# Designing a nanobody against a bacterial molybdenum-pterin-binding protein

The nanobody covers a patch of strands and adjoining loops on a bacterial molybdenum-pterin-binding protein. This surface mixes charged side chains with hydrophobic ones and exposed backbone groups.

Target sequence: MIEAKISFINSHEGINLIEFTNEIQKFYMLSLELDENIKIHQKVNLSFKSTECLIHKERLNTSFINEFYVKIEAIFQGKIITIVRVKNEFCIFEAQISTKAFNNLNLTTNECIYVYINPSSLFIKEYLC

Starting nanobody: QVQLVETGGGLVQPGGSLRLSCAASGFTFDVYAMGWARQVPGKGLEWVSYIGTLGKLRYQDSVKGRFTISRDNAKSTVYLQMNSLKPEDTAVYYCATLQYGYPGEVLFVSWGQGTQVTVSS

The predicted pose of the binder on its target:
């Protein structure tokens, strides 16, 4: 989970792009609904599904504009699915990728990598006081 | 328009202390990361410290343990408490807003006019 504050809300015809700040970074969520608690300054915990992570060793200019620069803490390799646990100073999460993709990426423990999340995949898990 | 006004600089002896203040206006203060940079004579601009929107603190190695950054969101003000000052801390200090740049790097986006700090016997 990633703690953040709502910093901007851009809405047009029922489509909402919500901006969050986490320390020095910004993150973005696309939503077709606006909860009454979605207001500038509101603190939240953000989350996403482990299967919706785009992983790359180098920085990308991509439509998945939520960027996480993270260190690989652990790798749990299965026959078909590999789980990569990553962390930085602000977050810890798991990315679930095919073992074929894992082998192609040649990932190793303690390596720093980029993880990208689509704005449509980011969601508010809970509102904080 | 973002406005940042630094105060609290001056002349101080080695080992002394100063507290810098930066009054901010023209933006929603509590959703911006803030920091301090300094221009050392004969050198380029270097970052000193920053404080994130959730209170995460960072310090340049040369000031760690001697300087303390803080912010008061109700007053739209960021502070730099500088203790155990050394002649090498002599510089113009700038308050700035920050953004994520490249990993391990911050971008200074807006800054004030600066305040002179001189550490000399």
């Amino acid at each position: 989970m990633i703690e953040a504050k709502i910093s901007f809300i851009n809405s047009h015809e029922g489509i909402n792009l919500i901006e969050f700040t986490n320390e020095i970074q910004k993150f973005y969520m696309l939503s077709l609904e606006l909860d009454e608690n979605i207001k500038i300054h509101q603190k939240v915990n953000l989350s996403f599904k482990s299967t919706e992570c785009l992983i790359h060793k180098e920085r990308l200019n991509t439509s998945f504009i939520n960027e996480f620069y993270v260190k690989i803490e652990a790798i749990f390799q299965g026959k078909i699915i590999t789980i990569v646990r990553v962390k930085n100073e602000f977050c810890i999460f798991e990315a679930q990728i095919s073992t074929k993709a894992f082998n192609n990426l040649n990932l190793t423990t303690n390596e720093c990598i980029y993880v990208y999340i689509n704005p449509s995949s980011l969601f508010i898990k809970e509102y904080l006081c | 328009q973002v406005q940042l006004v630094e105060t609290g600089g001056g002349l101080v002896q080695p080992g002394g202390s100063l507290r810098l203040s930066c009054a901010a206006s023209g933006f929603t203060f509590d959703v911006y990361a803030m920091g301090w940079a300094r221009q050392v004579p004969g050198k380029g601009l270097e970052w000193v410290s920053y404080i994130g929107t959730l209170g995460k603190l960072r310090y340049q190695d040369s000031v760690k343990g001697r300087f303390t950054i803080s912010r008061d969101n109700a007053k739209s003000t960021v502070y730099l408490q500088m203790n155990s000052l050394k002649p090498e801390d002599t510089a113009v200090y700038y308050c700035a807003t920050l953004q994520y740049g490249y990993p391990g790097e911050v971008l200074f986006v807006s800054w004030g006019q600066g305040t002179q700090v001189t550490v000399s016997s």

All structures and binding outcomes here are computed, not measured. Numbering is sequential along each chain and follows no antibody scheme. Each design mutates the binding loops (CDRs) of the current lead, the best design so far.

## 1. L54->F and Y100->P

What happens with L54->F in CDR2 and Y100->P in CDR3?

Prediction: Binding is expected to be far weaker, so the starting nanobody remains the current lead. Binder L54 rests against target E3, K5, N22 and E23, while binder Y100 covers target I24 and Q25. The variant cannot be placed reliably. A rigid phenyl ring may fit poorly where leucine sits, but this pair cannot isolate the cause.

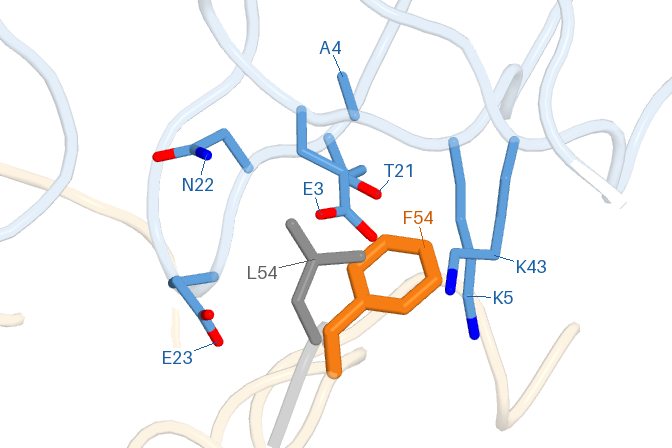
L54->F overlaid near target E3, K5 and E23, with the old side chain gray, the new one orange and target residues blue. Each close-up shows one of several predicted models, with close polar atoms joined by dashes; the text counts only contacts that most of the models share.

## 2. Y100->T and Y102->W

How does CDR3 respond to Y100->T and Y102->W?

Prediction: The pair is expected to reduce affinity and is dropped. Threonine keeps the contacts with target I24 and Q25 but loses tyrosine's hydrogen bond to target E67. Tryptophan leans on target R59 as tyrosine does, so its larger ring finds no new partner.

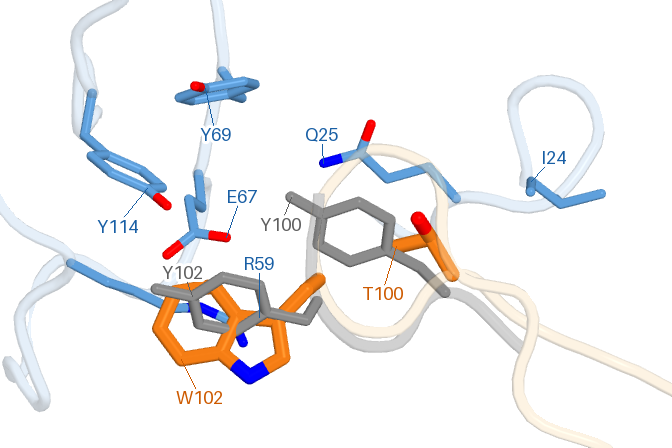
Y100->T and Y102->W beside target I24, Q25, R59 and E67.

## 3. T53->V and Y100->P

What if Y100->P comes with T53->V in CDR2?

Prediction: This design is predicted to bind better and becomes the current lead. Valine gives up threonine's hydroxyl bonds but nestles against target K5, T21 and E23, keeping the backbone pairing with E23. Proline still covers target I24 and Q25, without the hydrogen bonds to I24 and E67. Nonpolar packing or a stiffer CDR3 may outweigh the lost bonds.

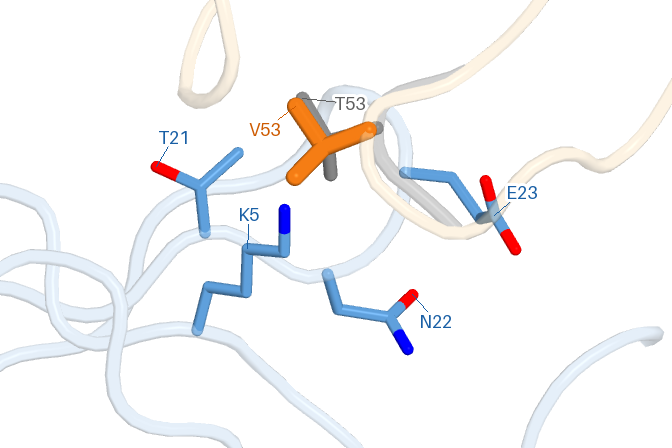
T53->V among target K5, T21, N22 and E23.

## 4. T28->P and L54->F

What follows from T28->P in CDR1 with L54->F?

Prediction: Predicted binding is much weaker, and neither mutation stays. Binder T28 only grazes target I40 and H41, whereas binder L54 lies against target E3, A4 and E23. No dependable complex emerges. Both designs containing F54 fare badly, which casts suspicion on the aromatic ring.

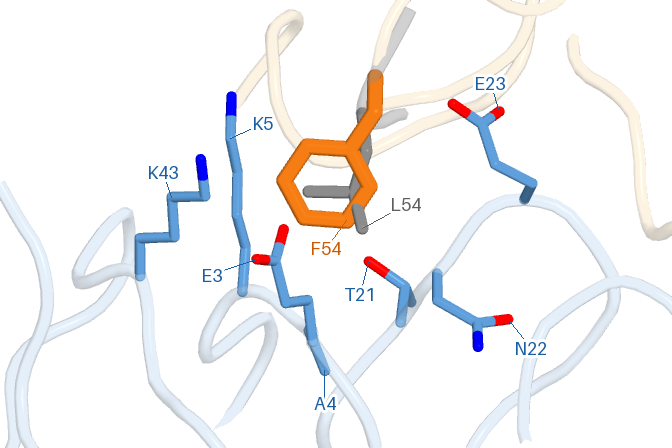
L54->F near target E3, A4, K5 and E23.

## 5. P103->K and V106->P

What does moving a CDR3 proline, through P103->K and V106->P, do?

Prediction: The change is expected to enhance affinity, and both mutations join the current lead. Lysine keeps the old proline's contact with target Y69 but loses target Y114. Binder P106 touches target I24 as valine does, and binder Y102 regains contact with target R59. These modest shifts do not clearly explain the gain.

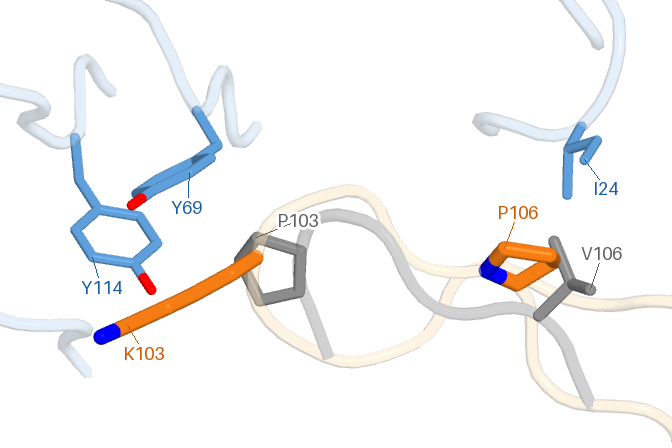
P103->K and V106->P with target I24, Y69 and Y114.

## 6. K56->E and P106->T

How do K56->E in CDR2 and P106->T in CDR3 fare?

Prediction: They are predicted to diminish binding sharply and are discarded. In the current lead, K56 lies along target E23 and F90, and P106 meets target I24. The variant has no trustworthy placement. Glutamate may be repelled by target E23 and nearby E89, though losing the proline could also matter.

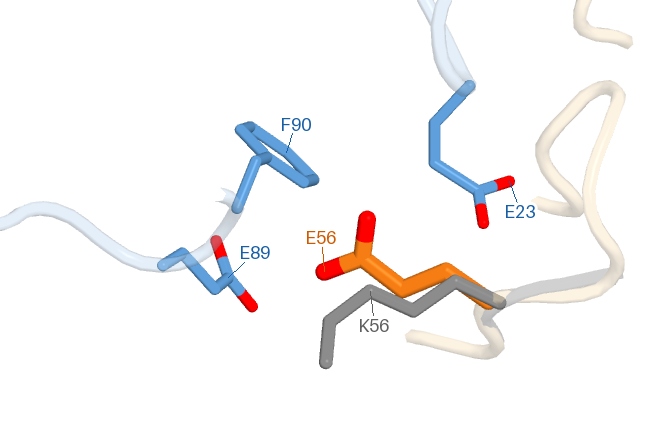
K56->E overlaid near target E23, E89 and F90.

## 7. G101->D and Y102->F

What comes of the neighbouring CDR3 mutations G101->D and Y102->F?

Prediction: The design is predicted to bind far worse, leaving the current lead in place. Binder G101 brushes target R59, and binder Y102 rests on it. Aspartate might seem a natural partner for arginine, yet no convincing complex forms. The loop may need glycine's small size or backbone freedom.

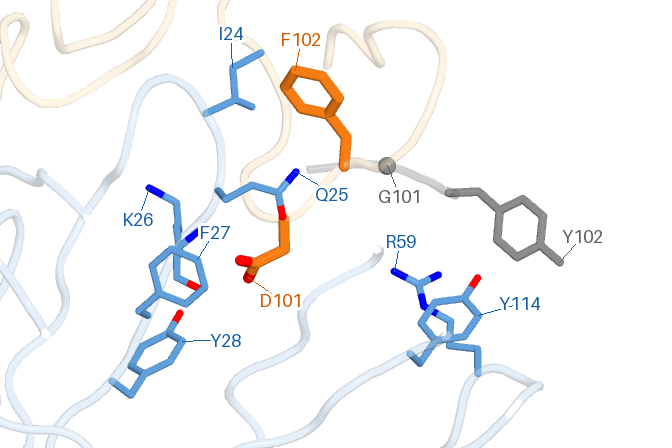
G101->D and Y102->F overlaid near target Q25, R59 and Y114.

## 8. V31->N and Y102->T

What is the effect of V31->N in CDR1 with Y102->T in CDR3?

Prediction: Weaker binding is predicted, so both are set aside. The nanobody sits differently: position 31 leaves target S7 to hydrogen-bond with target K26 and Y28, and position 102 moves from target R59 to K71. The new bonds apparently do not repay the loss of the original fit.

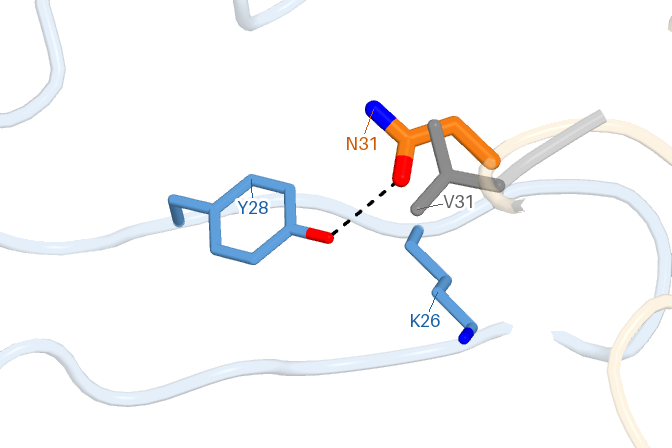
An overlay of V31->N beside target K26 and Y28.

## 9. V53->W and R58->Y

How does CDR2 respond to two aromatics, V53->W and R58->Y?

Prediction: They are expected to reduce affinity greatly and are not kept. Binder V53 sits where the backbone pairs with target E23, and binder R58 forms a salt bridge with target E89. The variant's position is uncertain. Tryptophan plausibly crowds the backbone pairing, while tyrosine lacks the charge for the bridge.

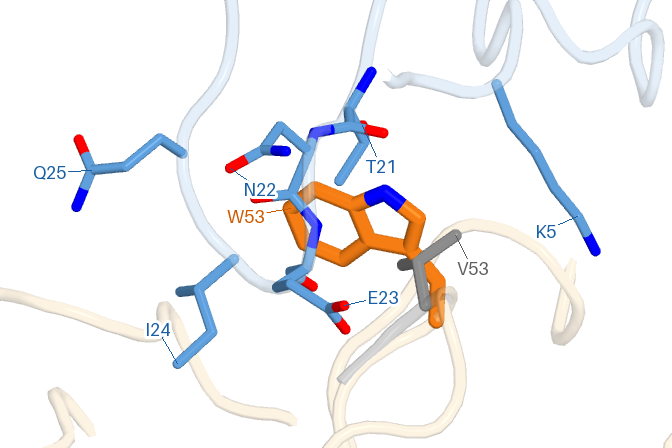
V53->W overlaid near target K5, T21 and E23.

## 10. A33->I and Y102->F

What happens when A33->I in CDR1 accompanies Y102->F?

Prediction: Predicted binding is far weaker, and the current lead stands. Alanine touches target I24, but the larger isoleucine merely skims target N22 and E23. Binder Y50 also loses target I24, and binder V53 loses its backbone pairing with target E23. Phenylalanine still meets target R59, so bulk at position 33 is the likelier cause.

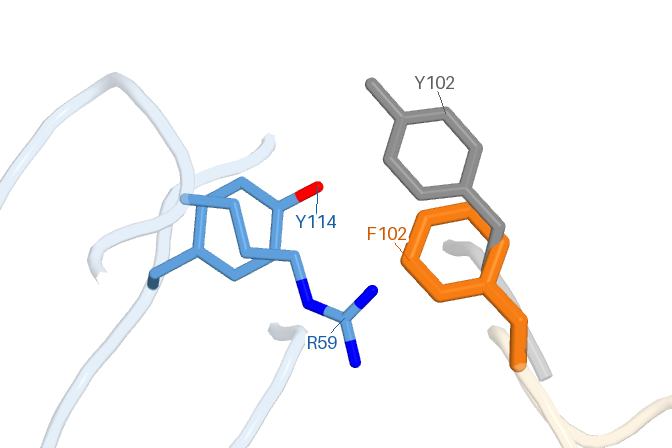
Y102->F beside target R59 and Y114.

## 11. V31->N and K103->D

What if V31->N is paired with the CDR3 charge reversal K103->D?

Prediction: This pair is predicted to diminish binding and is dropped. Aspartate loses lysine's contact with target Y69 and finds no lasting partner. Position 31 again trades target S7 for K26 and Y28 as the nanobody shifts. The repeat suggests that asparagine encourages the altered arrangement.

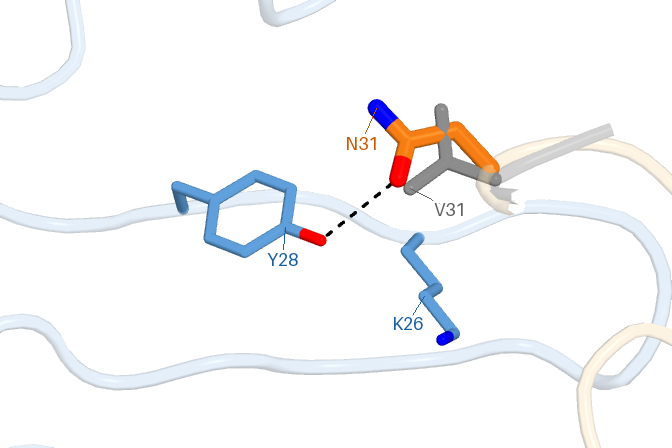
An overlay of V31->N with target K26 and Y28.

## 12. P100->R and Y102->V

How do P100->R and Y102->V in CDR3 compare with the current lead?

Prediction: The design is predicted to bind worse and goes no further. Arginine retains the packing against target I24 and Q25, hydrogen-bonds to both and forms a salt bridge with target E67. Valine still touches target R59, but binder P106 loses target I24. Losing proline's rigidity or tyrosine's ring may cost more than the polar bonds return.

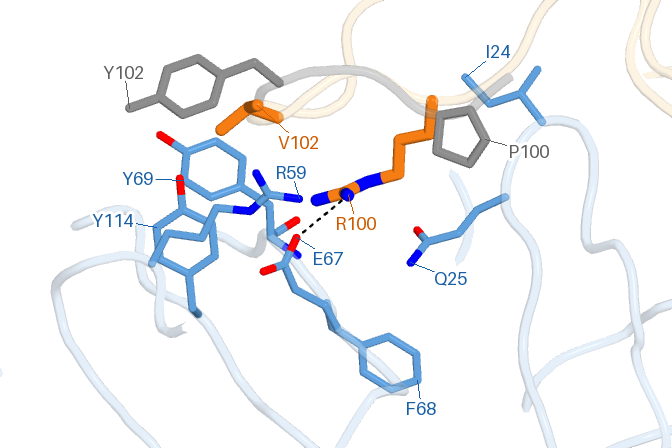
P100->R and Y102->V among target I24, Q25, R59 and E67.

## 13. D30->S and L98->Y

What results from D30->S in CDR1 and L98->Y in CDR3?

Prediction: Much weaker binding is expected, so neither is retained. Binder D30 makes a salt bridge with target K5 and a hydrogen bond with target H41, while binder L98 just reaches target I24. The variant lacks a reliable binding position. Serine removes the complementary charge, and tyrosine may crowd I24.

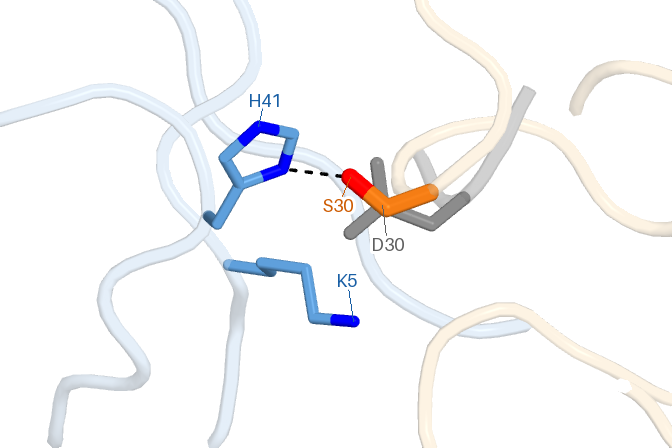
D30->S beside target K5 and H41.

## 14. V53->S and Y102->P

What do V53->S in CDR2 and Y102->P in CDR3 bring?

Prediction: Together they are predicted to boost binding, giving a new current lead. Serine exchanges valine's packing for hydrogen bonds to target T21 and the E23 backbone, like those of the original threonine. Proline keeps contact with target R59 and adds a backbone hydrogen bond to target Y114. Binder V31 and Y32 also gain contacts, although binder P106 loses target I24. Either mutation, or both, could account for the gain.

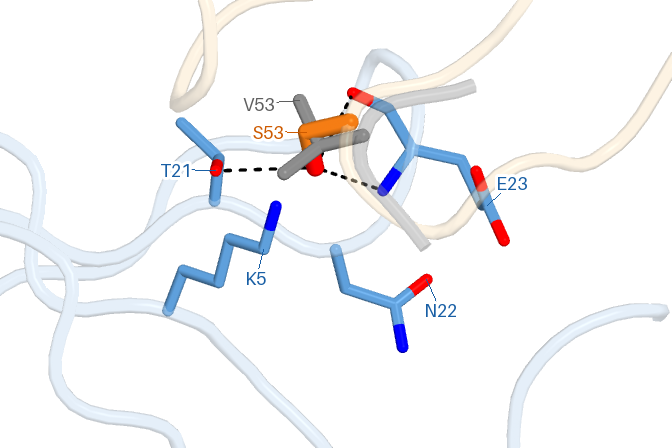
V53->S among target K5, T21, N22 and E23.

## 15. G52->Q and L98->I

How does the nanobody fare with G52->Q in CDR2 and L98->I in CDR3?

Prediction: It is predicted to bind much worse, and the current lead is unchanged. Binder G52 lightly touches target E23, and binder L98 now presses against target I24. No clear arrangement emerges for the variant. Glutamine may obstruct CDR2's close approach, and isoleucine's different branching may disturb the packing.

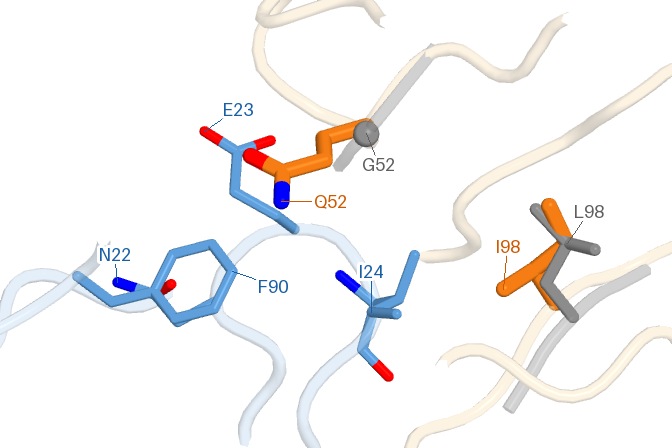
G52->Q and L98->I overlaid near target N22, E23, I24 and F90.

## 16. P102->A and K103->R

What follows from P102->A and K103->R in CDR3?

Prediction: The pair is expected to reduce affinity severely and is discarded. Binder P102 engages target R59 and Y114, and binder K103 lies against target Y69. With no credible complex for the variant, the cause is unclear. Alanine may loosen the loop, or arginine's broader tip may fit poorly.

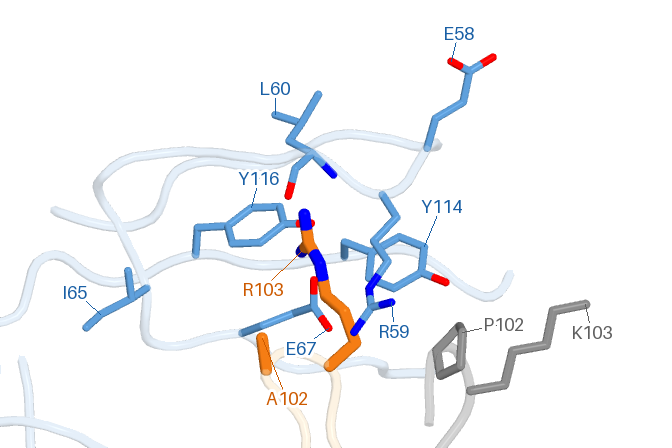
P102->A and K103->R overlaid near target R59, E67 and Y114.

## The final design

Design 14 is the best overall, with predicted binding far stronger than the starting nanobody's. It carries T53->S, Y100->P, Y102->P, P103->K and V106->P.

Final sequence: QVQLVETGGGLVQPGGSLRLSCAASGFTFDVYAMGWARQVPGKGLEWVSYIGSLGKLRYQDSVKGRFTISRDNAKSTVYLQMNSLKPEDTAVYYCATLQPGPKGEPLFVSWGQGTQVTVSS

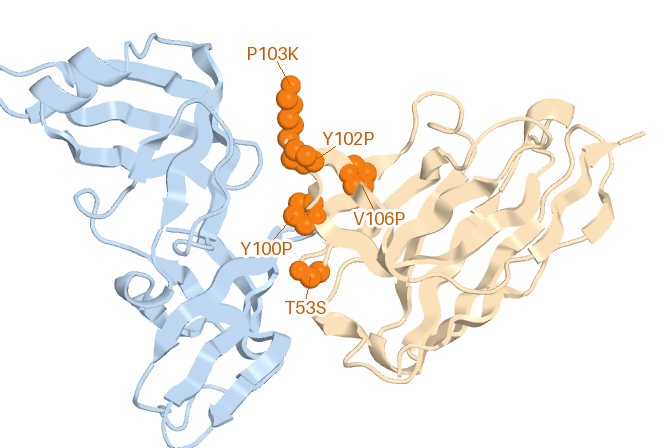
The whole final complex, with the target pale blue, the binder pale orange and side chains that differ from the start as orange spheres.

## What this target wants

Because the mutations come in pairs, preferences at single positions are inferences. The predictions favor a CDR2 whose backbone, from positions 53 to 56, hydrogen-bonds to target E23. They point to glycine at 52, a small residue such as serine at 53, leucine at 54, and positive charges at 56 and 58 facing target E89.

In CDR1, they favor aspartate at 30 near target K5 and H41, valine at 31 and tyrosine at 32 against target S7, and alanine at 33. That alanine joins binder Y50, L98 and P100 around the hydrophobic target I24. The favored CDR3 has prolines at 100, 102 and 106, glycine at 101 and lysine at 103, and reaches target R59, Y69 and Y114.

The predictions argue against added bulk at binder positions 33 and 52 to 54, asparagine at 31, and acidic residues at 56, 101 or 103. They favor preserving the close fit around target E23 and I24 over adding polar contacts at its expense.